User: How does the starting design sit on its target, an archaeal YopX domain-containing protein?

Target: MNKLKFRAHIKHLDLTWYVDRINFDTQEVVFIYQTYFTQGGEYIFKFGEVEIMQFIGLKDKDDIEIYEGDIIRTQIKIDGNDTFEIKYEESVGMFIGKPHKRDGEAFMFSMMKAGLPRPKNIQIEIIGDIYSQD

Starting binder: SKLSREERVAKGIADVQKRLKLGLKYMKEQGKDPKEGSDELINFLVYPAQQQFNLSDEDAEAIAKLIFKEAAQ

Expert: The binder's second helix lies across the target's strands, with Phe44, Tyr47 and Pro48 against a patch that includes target Leu15, Trp17 and Tyr33. The first helix meets target His12 to Leu15, and the third meets the loop bearing Tyr36 and Phe37. All structures and effects here come from computation, not measurement. Each mutant is built on the best design so far and compared with it, and only improvements carry forward.

User: Is binding impaired by Glu61→Asn?

Expert: Yes, it is predicted to be severely impaired. Glu61, on the third helix, hydrogen-bonds to target Tyr36 and rests against both that ring and Phe37. The mutant has no reliable docked position, perhaps because the shorter, uncharged Asn cannot hold that loop.

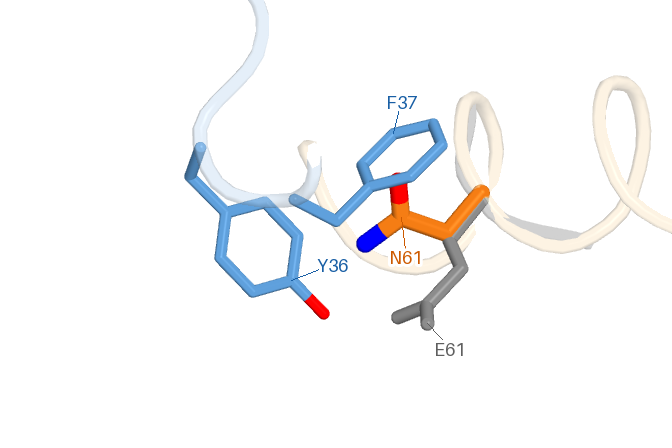
Glu61→Asn overlaid on the earlier pose near target Tyr36 and Phe37, with the old side chain gray, the new one orange and target residues blue. The close-ups each come from a single predicted structure, whose polar contacts are dashed; the text counts only contacts that most of the models share.

User: What does Tyr47→Leu do to binding?

Expert: Decline, by prediction. Tyr47 spreads from the second helix across target Trp17, Tyr33, Gln34 and Thr35. With Leu the placement becomes uncertain, suggesting that a smaller aliphatic group cannot cover this broad surface.

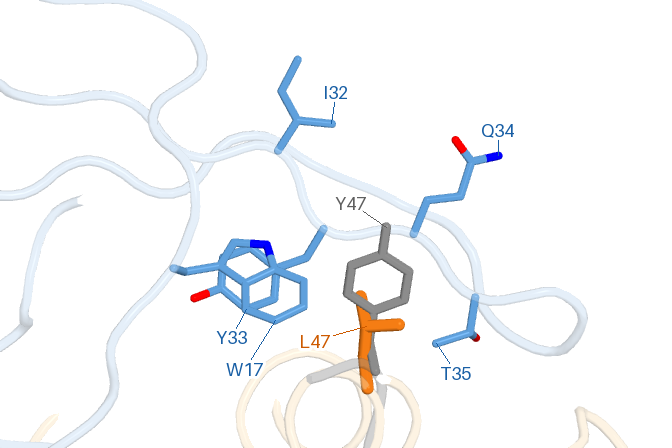
Tyr47→Leu with target Trp17 and Ile32 to Thr35.

User: Does the Gln51→Tyr mutant outperform the best design so far?

Expert: No, predicted performance is on par. Gln51, late in the second helix, lies against target Trp17, and Tyr reaches Tyr18 as well. Elsewhere, binder Lys18 gains a salt bridge to target Asp134 while Glu61 loses its packing against Tyr36. The ring seems tolerated without being needed.

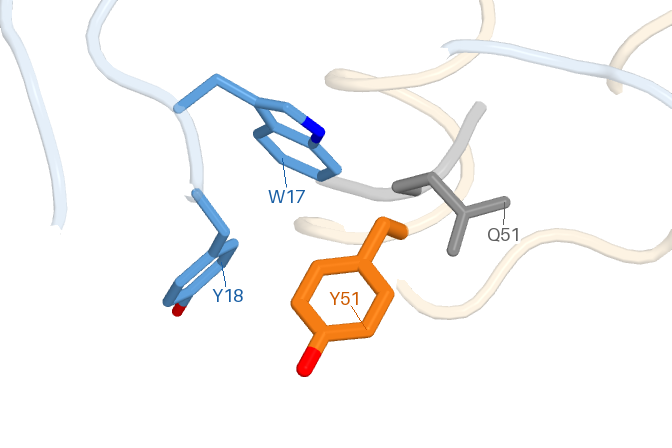
Gln51→Tyr beside target Trp17 and Tyr18.

User: Does Tyr26→Leu weaken binding?

Expert: Yes, it is expected to. Tyr26, on the first helix, nestles against target His12, Leu13 and Phe45. The mutant cannot be placed with confidence, and Leu may lack the reach and flat face to span those residues.

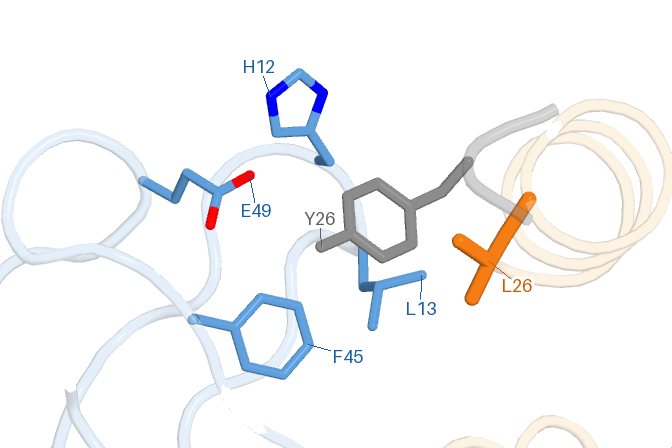
Tyr26→Leu overlaid on the earlier pose, with target His12, Leu13, Phe45 and Glu49.

User: How would you sum up the effect of Ile42→Val?

Expert: No appreciable change is predicted. Both side chains reach from the second helix to target Phe37 and Thr38, so the extra carbon appears dispensable. Binder Leu22 picks up target Leu13, while Arg19 loses its hydrogen bond to the Asp14 backbone and Pro48 leaves Tyr33.

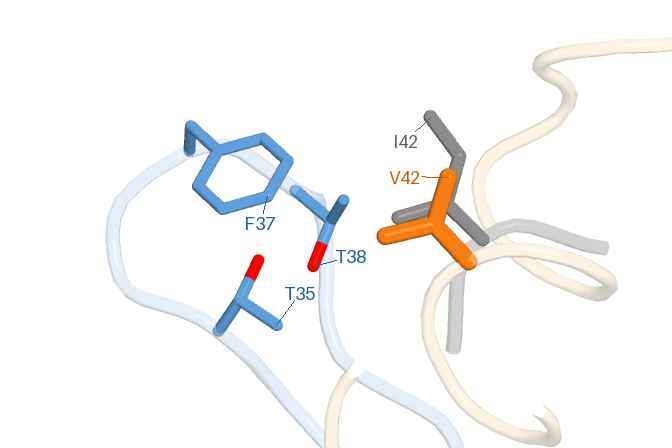
Ile42→Val near target Thr35, Phe37 and Thr38.

User: Is it fair to say that Arg19→Leu beats the best design so far?

Expert: No, it falls far short in the prediction. Arg19, on the first helix, hydrogen-bonds to the backbone of target Asp14 and leans on Leu15. Leu can offer packing but no side-chain hydrogen bond, which may be part of why no dependable complex emerges.

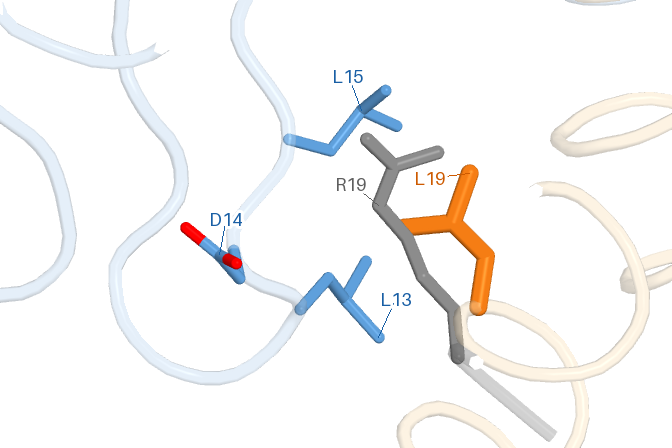
Arg19→Leu overlaid on the earlier pose, with target Leu13, Asp14 and Leu15.

User: Does binding suffer with Phe44→Leu?

Expert: Not at all; predicted binding is enhanced, and Leu44 carries forward. In the middle of the second helix, Phe44 touches target Leu13, Tyr33, Tyr43 and Phe45. Leu keeps all but Phe45, and binder Leu22 gains Leu13. Leu may fit these particular surroundings more comfortably, though the contacts do not clearly explain the gain.

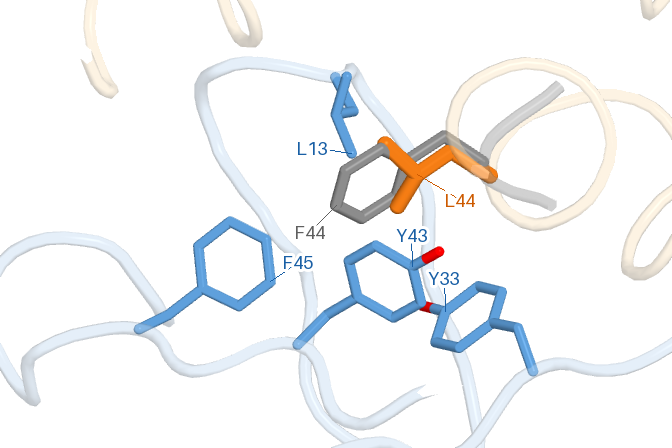
Phe44→Leu among target Leu13, Tyr33, Tyr43 and Phe45.

User: Briefly, what follows from Leu22→Gln/Tyr26→Phe/Gln52→Met?

Expert: A steep predicted decline, with no trustworthy docking. Leu22 lies on target Leu13, Tyr26 on His12, Leu13 and Phe45, and Gln52 only grazes Trp17 from the second helix. Making a hydrophobic contact polar could hurt, as could removing the tyrosine hydroxyl, but the three effects cannot be separated.

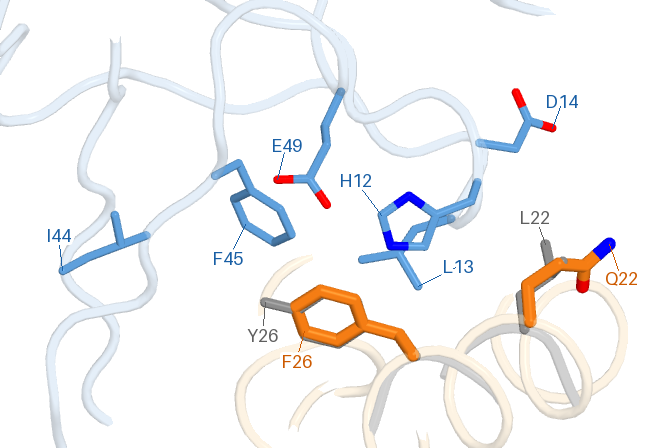
Tyr26→Phe/Leu22→Gln with target His12, Leu13, Asp14, Phe45 and Glu49.

User: Does Gln51→Pro improve on the best design so far?

Expert: No, it is computed to be far worse, and its position on the target is unresolved. This site beside target Trp17 accepts both Gln and Tyr. Proline lacks the backbone NH that a helix needs, so distortion of the second helix is a likely cause.

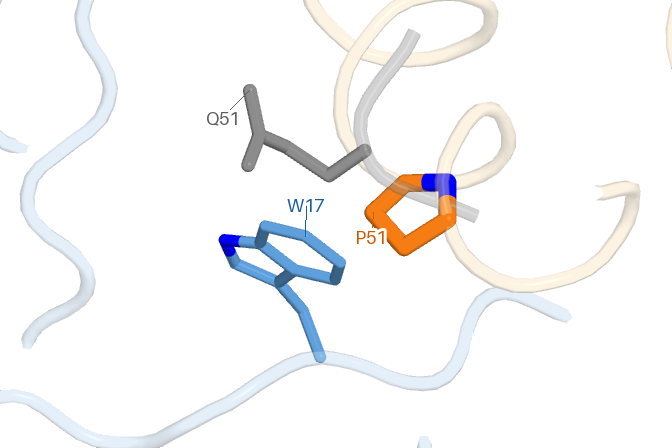
Gln51→Pro beside target Trp17.

User: Is binding harmed by Asp57→Leu?

Expert: Yes, heavily, according to the prediction. Asp57 sits against target Tyr36 near the start of the third helix. Leu might seem a natural partner for a ring, yet the mutant finds no convincing pose. The contact alone does not explain this; Asp may help stabilize the helix's first turn.

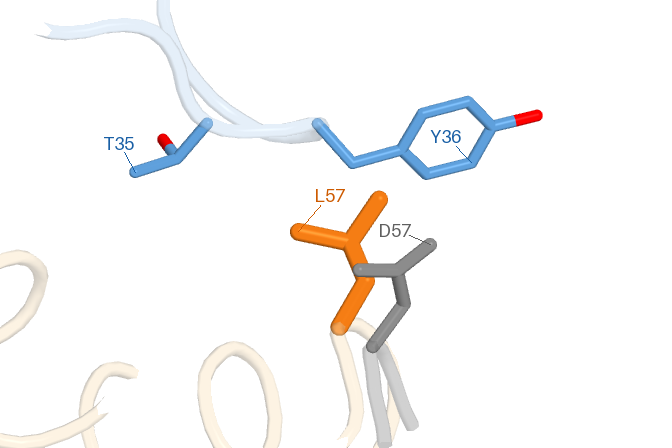
Asp57→Leu near target Thr35 and Tyr36.

User: What is the short verdict on Arg19→Met/Tyr26→Ile/Tyr47→Trp?

Expert: A large predicted loss, with the binding mode left uncertain. Met cannot reproduce the hydrogen bond to target Asp14, Ile removes the ring beside His12 and Phe45, and Trp adds bulk against Trp17 and Tyr33. Any of these could contribute.

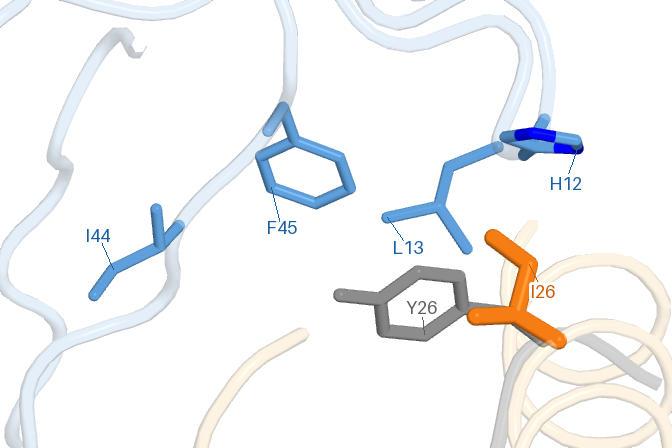
Tyr26→Ile overlaid on the earlier pose, with target His12, Leu13, Ile44 and Phe45.

User: Does Gly23→Leu/Glu40→Tyr/Tyr47→Phe surpass the best design so far?

Expert: No, it is predicted to underperform. Leu23 turns a glancing first-helix contact with target Leu13 into real packing, Tyr40 meets target Tyr43 as Glu did, and Phe47 keeps the partners of Tyr47. Binder Tyr26, however, trades Leu13 and Phe45 for a hydrogen bond to Glu49. The new bulk at 23 might displace it, but no single edit can be blamed.

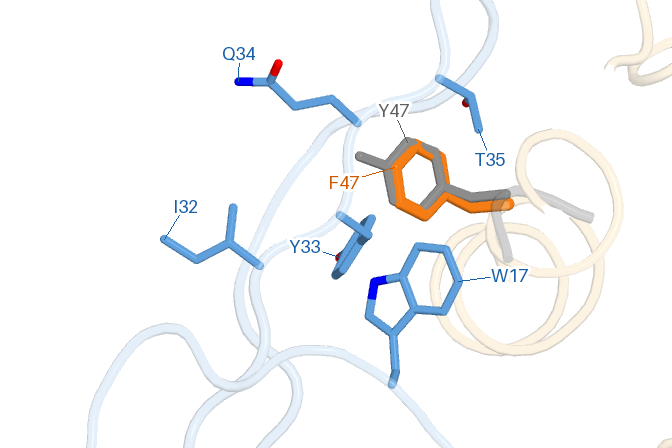
Tyr47→Phe with target Trp17 and Ile32 to Thr35.

User: Is binding impaired by Glu40→Arg?

Expert: No, it is modelled as stronger, and Arg40 joins Leu44 in the best design so far. This second-helix residue still rests on target Tyr43 and now hydrogen-bonds to the backbone of Glu42. A long, positive donor plausibly suits that acidic neighborhood better than Glu does.

The pose also shifts. Binder Arg19 gains a salt bridge to target Asp14, Leu41 reaches Leu13, and Asp39 leaves Thr38. Tyr26 again exchanges Leu13 and Phe45 for Glu49, so that exchange is not necessarily harmful.

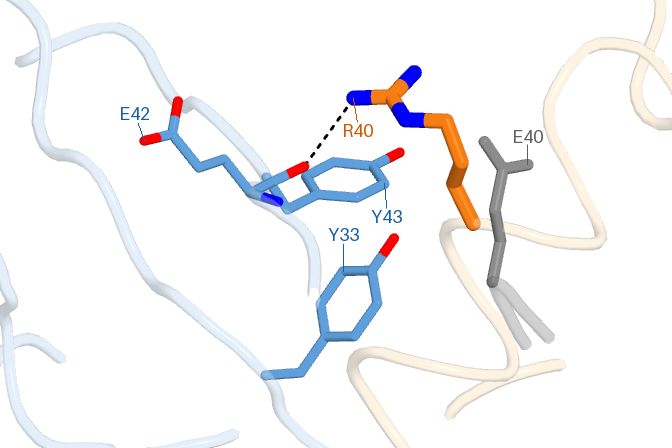
Glu40→Arg with target Tyr33, Glu42 and Tyr43.

User: What is the effect of Lys18→Arg?

Expert: Neutral, as predicted. In the current pose, either side chain forms a salt bridge from the first helix to target Asp14, so the two positive groups appear interchangeable. Contacts around target Tyr36 reshuffle without net benefit, and Lys18 stays.

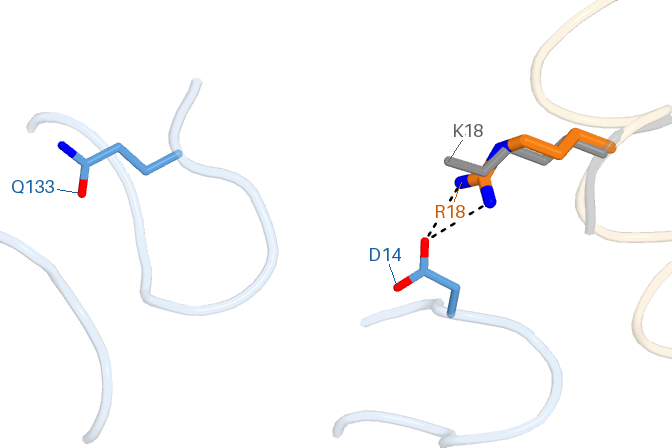
Lys18→Arg with target Asp14 and Gln133.

User: Does Arg19→Tyr/Leu22→Thr/Gly23→Ala do better than the best design so far?

Expert: No, predicted binding is much poorer, and no credible pose appears. Tyr removes the charge pairing with target Asp14, Thr offers less hydrophobic surface to Leu13, and Ala adds a methyl where Gly skims His12 and Leu13. The loss fits the other Arg19 replacements, though its cause is not isolated.

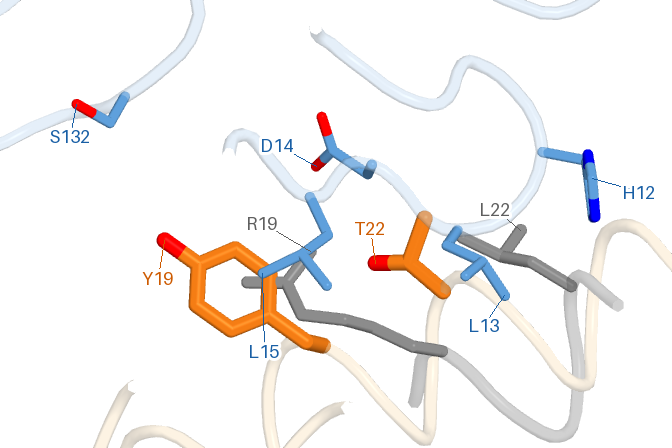
Arg19→Tyr/Leu22→Thr with target His12 to Leu15.

User: Does Arg19→Gln compromise binding?

Expert: Yes, sharply, in the prediction. Gln keeps the hydrogen bond to the target's Asp14 backbone and the packing on Leu15, and adds Leu13. The salt bridge disappears, though, and binder Leu22 loses Leu13 while Tyr47 loses Tyr33 and Thr35. A hydrogen bond alone seems insufficient; arginine's charge and length probably both matter.

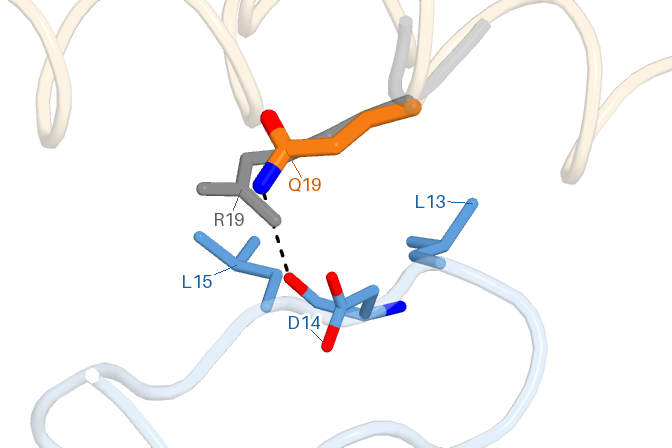
Arg19→Gln beside target Leu13, Asp14 and Leu15.

User: How would you summarize Leu45→Phe?

Expert: A major computed decline. Leu45, on the second helix, only brushes target Leu13 and Leu15, whereas Phe presses against both. Its neighbors rearrange: binder Leu44 gains Leu15 and Tyr33, but Leu41 loses Leu13 and Tyr43, and Asn43 loses Tyr33. The ring may crowd a helix that was already well seated.

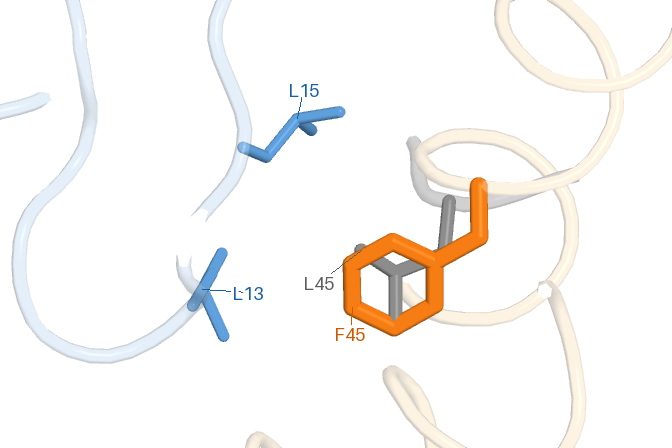
Leu45→Phe against target Leu13 and Leu15.

User: Does the Asn43→Asp mutant outperform the best design so far?

Expert: No, it is expected to bind less well. Asn43 reaches from the second helix to target Tyr33 and Thr38. Asp touches Tyr33, Thr35 and Phe37 and hydrogen-bonds to the side chain and backbone of Thr38, while binder Tyr47 loses Thr35 and Glu61 loses Phe37. Partly burying a negative charge may cost more than the new bonds repay.

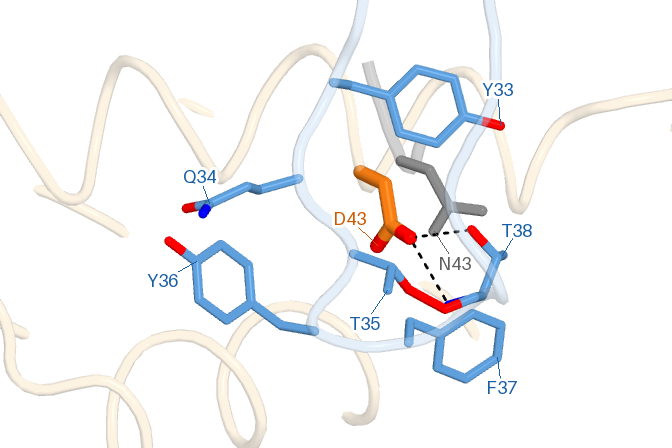
Asn43→Asp with target Tyr33 to Thr38.

User: Is binding weakened by Lys18→Arg/Asn43→Tyr/Leu44→Phe?

Expert: No, it is predicted to improve, and all three edits are kept. Arg18 preserves the salt bridge to target Asp14. Binder Tyr43 adds Phe37 to the contacts Asn made with Tyr33 and Thr38. Leu44 touches only target Tyr43 and Phe45 in this pose, while Phe also reaches Ile10, Leu15, Phe31 and Tyr33. Binder Glu61 regains its hydrogen bond to Tyr36, and Tyr47 loses Thr35.

Since Arg18 alone is neutral, the two rings are the likelier source of the gain, but neither is tested alone in this setting. Leu wins at 44 earlier, so the preferred size there probably depends on pose and neighbors.

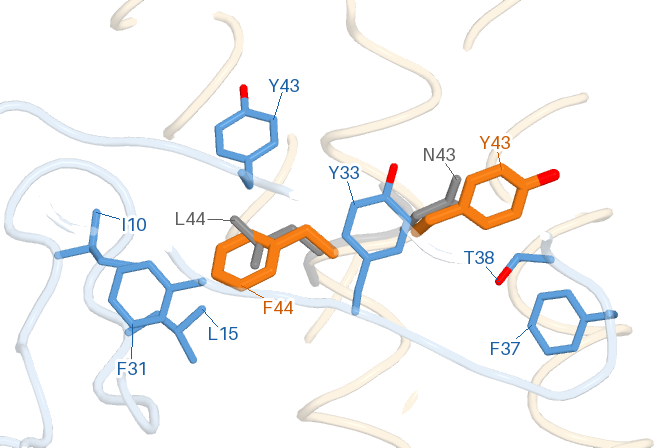
Leu44→Phe/Asn43→Tyr among target Ile10, Leu15, Phe31, Tyr33, Phe37, Thr38 and Tyr43.

User: Which design is best overall?

Expert: That last mutant, with a confidently modelled interface and predicted binding far better than the start. Its net edits are Lys18→Arg/Glu40→Arg/Asn43→Tyr, since position 44 returns to Phe.

Final binder: SKLSREERVAKGIADVQRRLKLGLKYMKEQGKDPKEGSDRLIYFLVYPAQQQFNLSDEDAEAIAKLIFKEAAQ

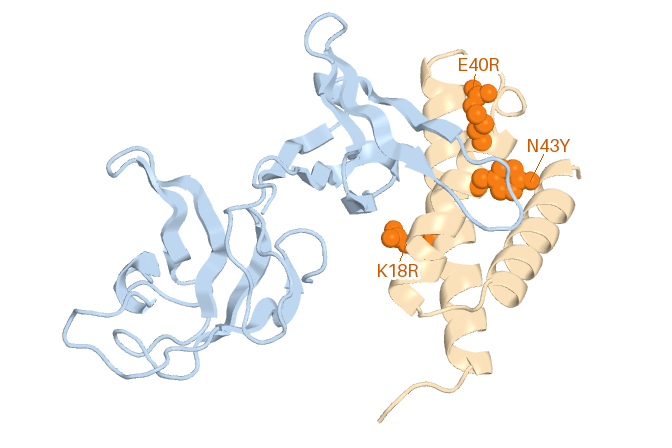
The whole final complex, with the target pale blue, the binder pale orange and side chains that differ from the start as orange spheres.

User: What does this target want from a binder?

Expert: The predictions favor a hydrophobic, largely aromatic center on the second helix: Tyr47 over target Trp17 and Tyr33, and Phe44 paired with binder Tyr43 to cover the surface from target Leu15 to Phe37. Around it they favor positive side chains, with Arg19 and either Lys or Arg at 18 near target Asp14, and Arg40 by target Glu42 and Tyr43. At the flanks, they support keeping Tyr26 beside target His12 and Glu49, and Asp57 and Glu61 against the Tyr36 loop.

There is some latitude, with Val tolerated at 42 and Tyr at 51. The predictions argue against replacing Arg19, putting Leu at 26, 47 or 57, Asn at 61, Asp at 43, Phe at 45 or Pro at 51. Added contacts do not by themselves mean better predicted binding, especially when neighboring residues lose theirs.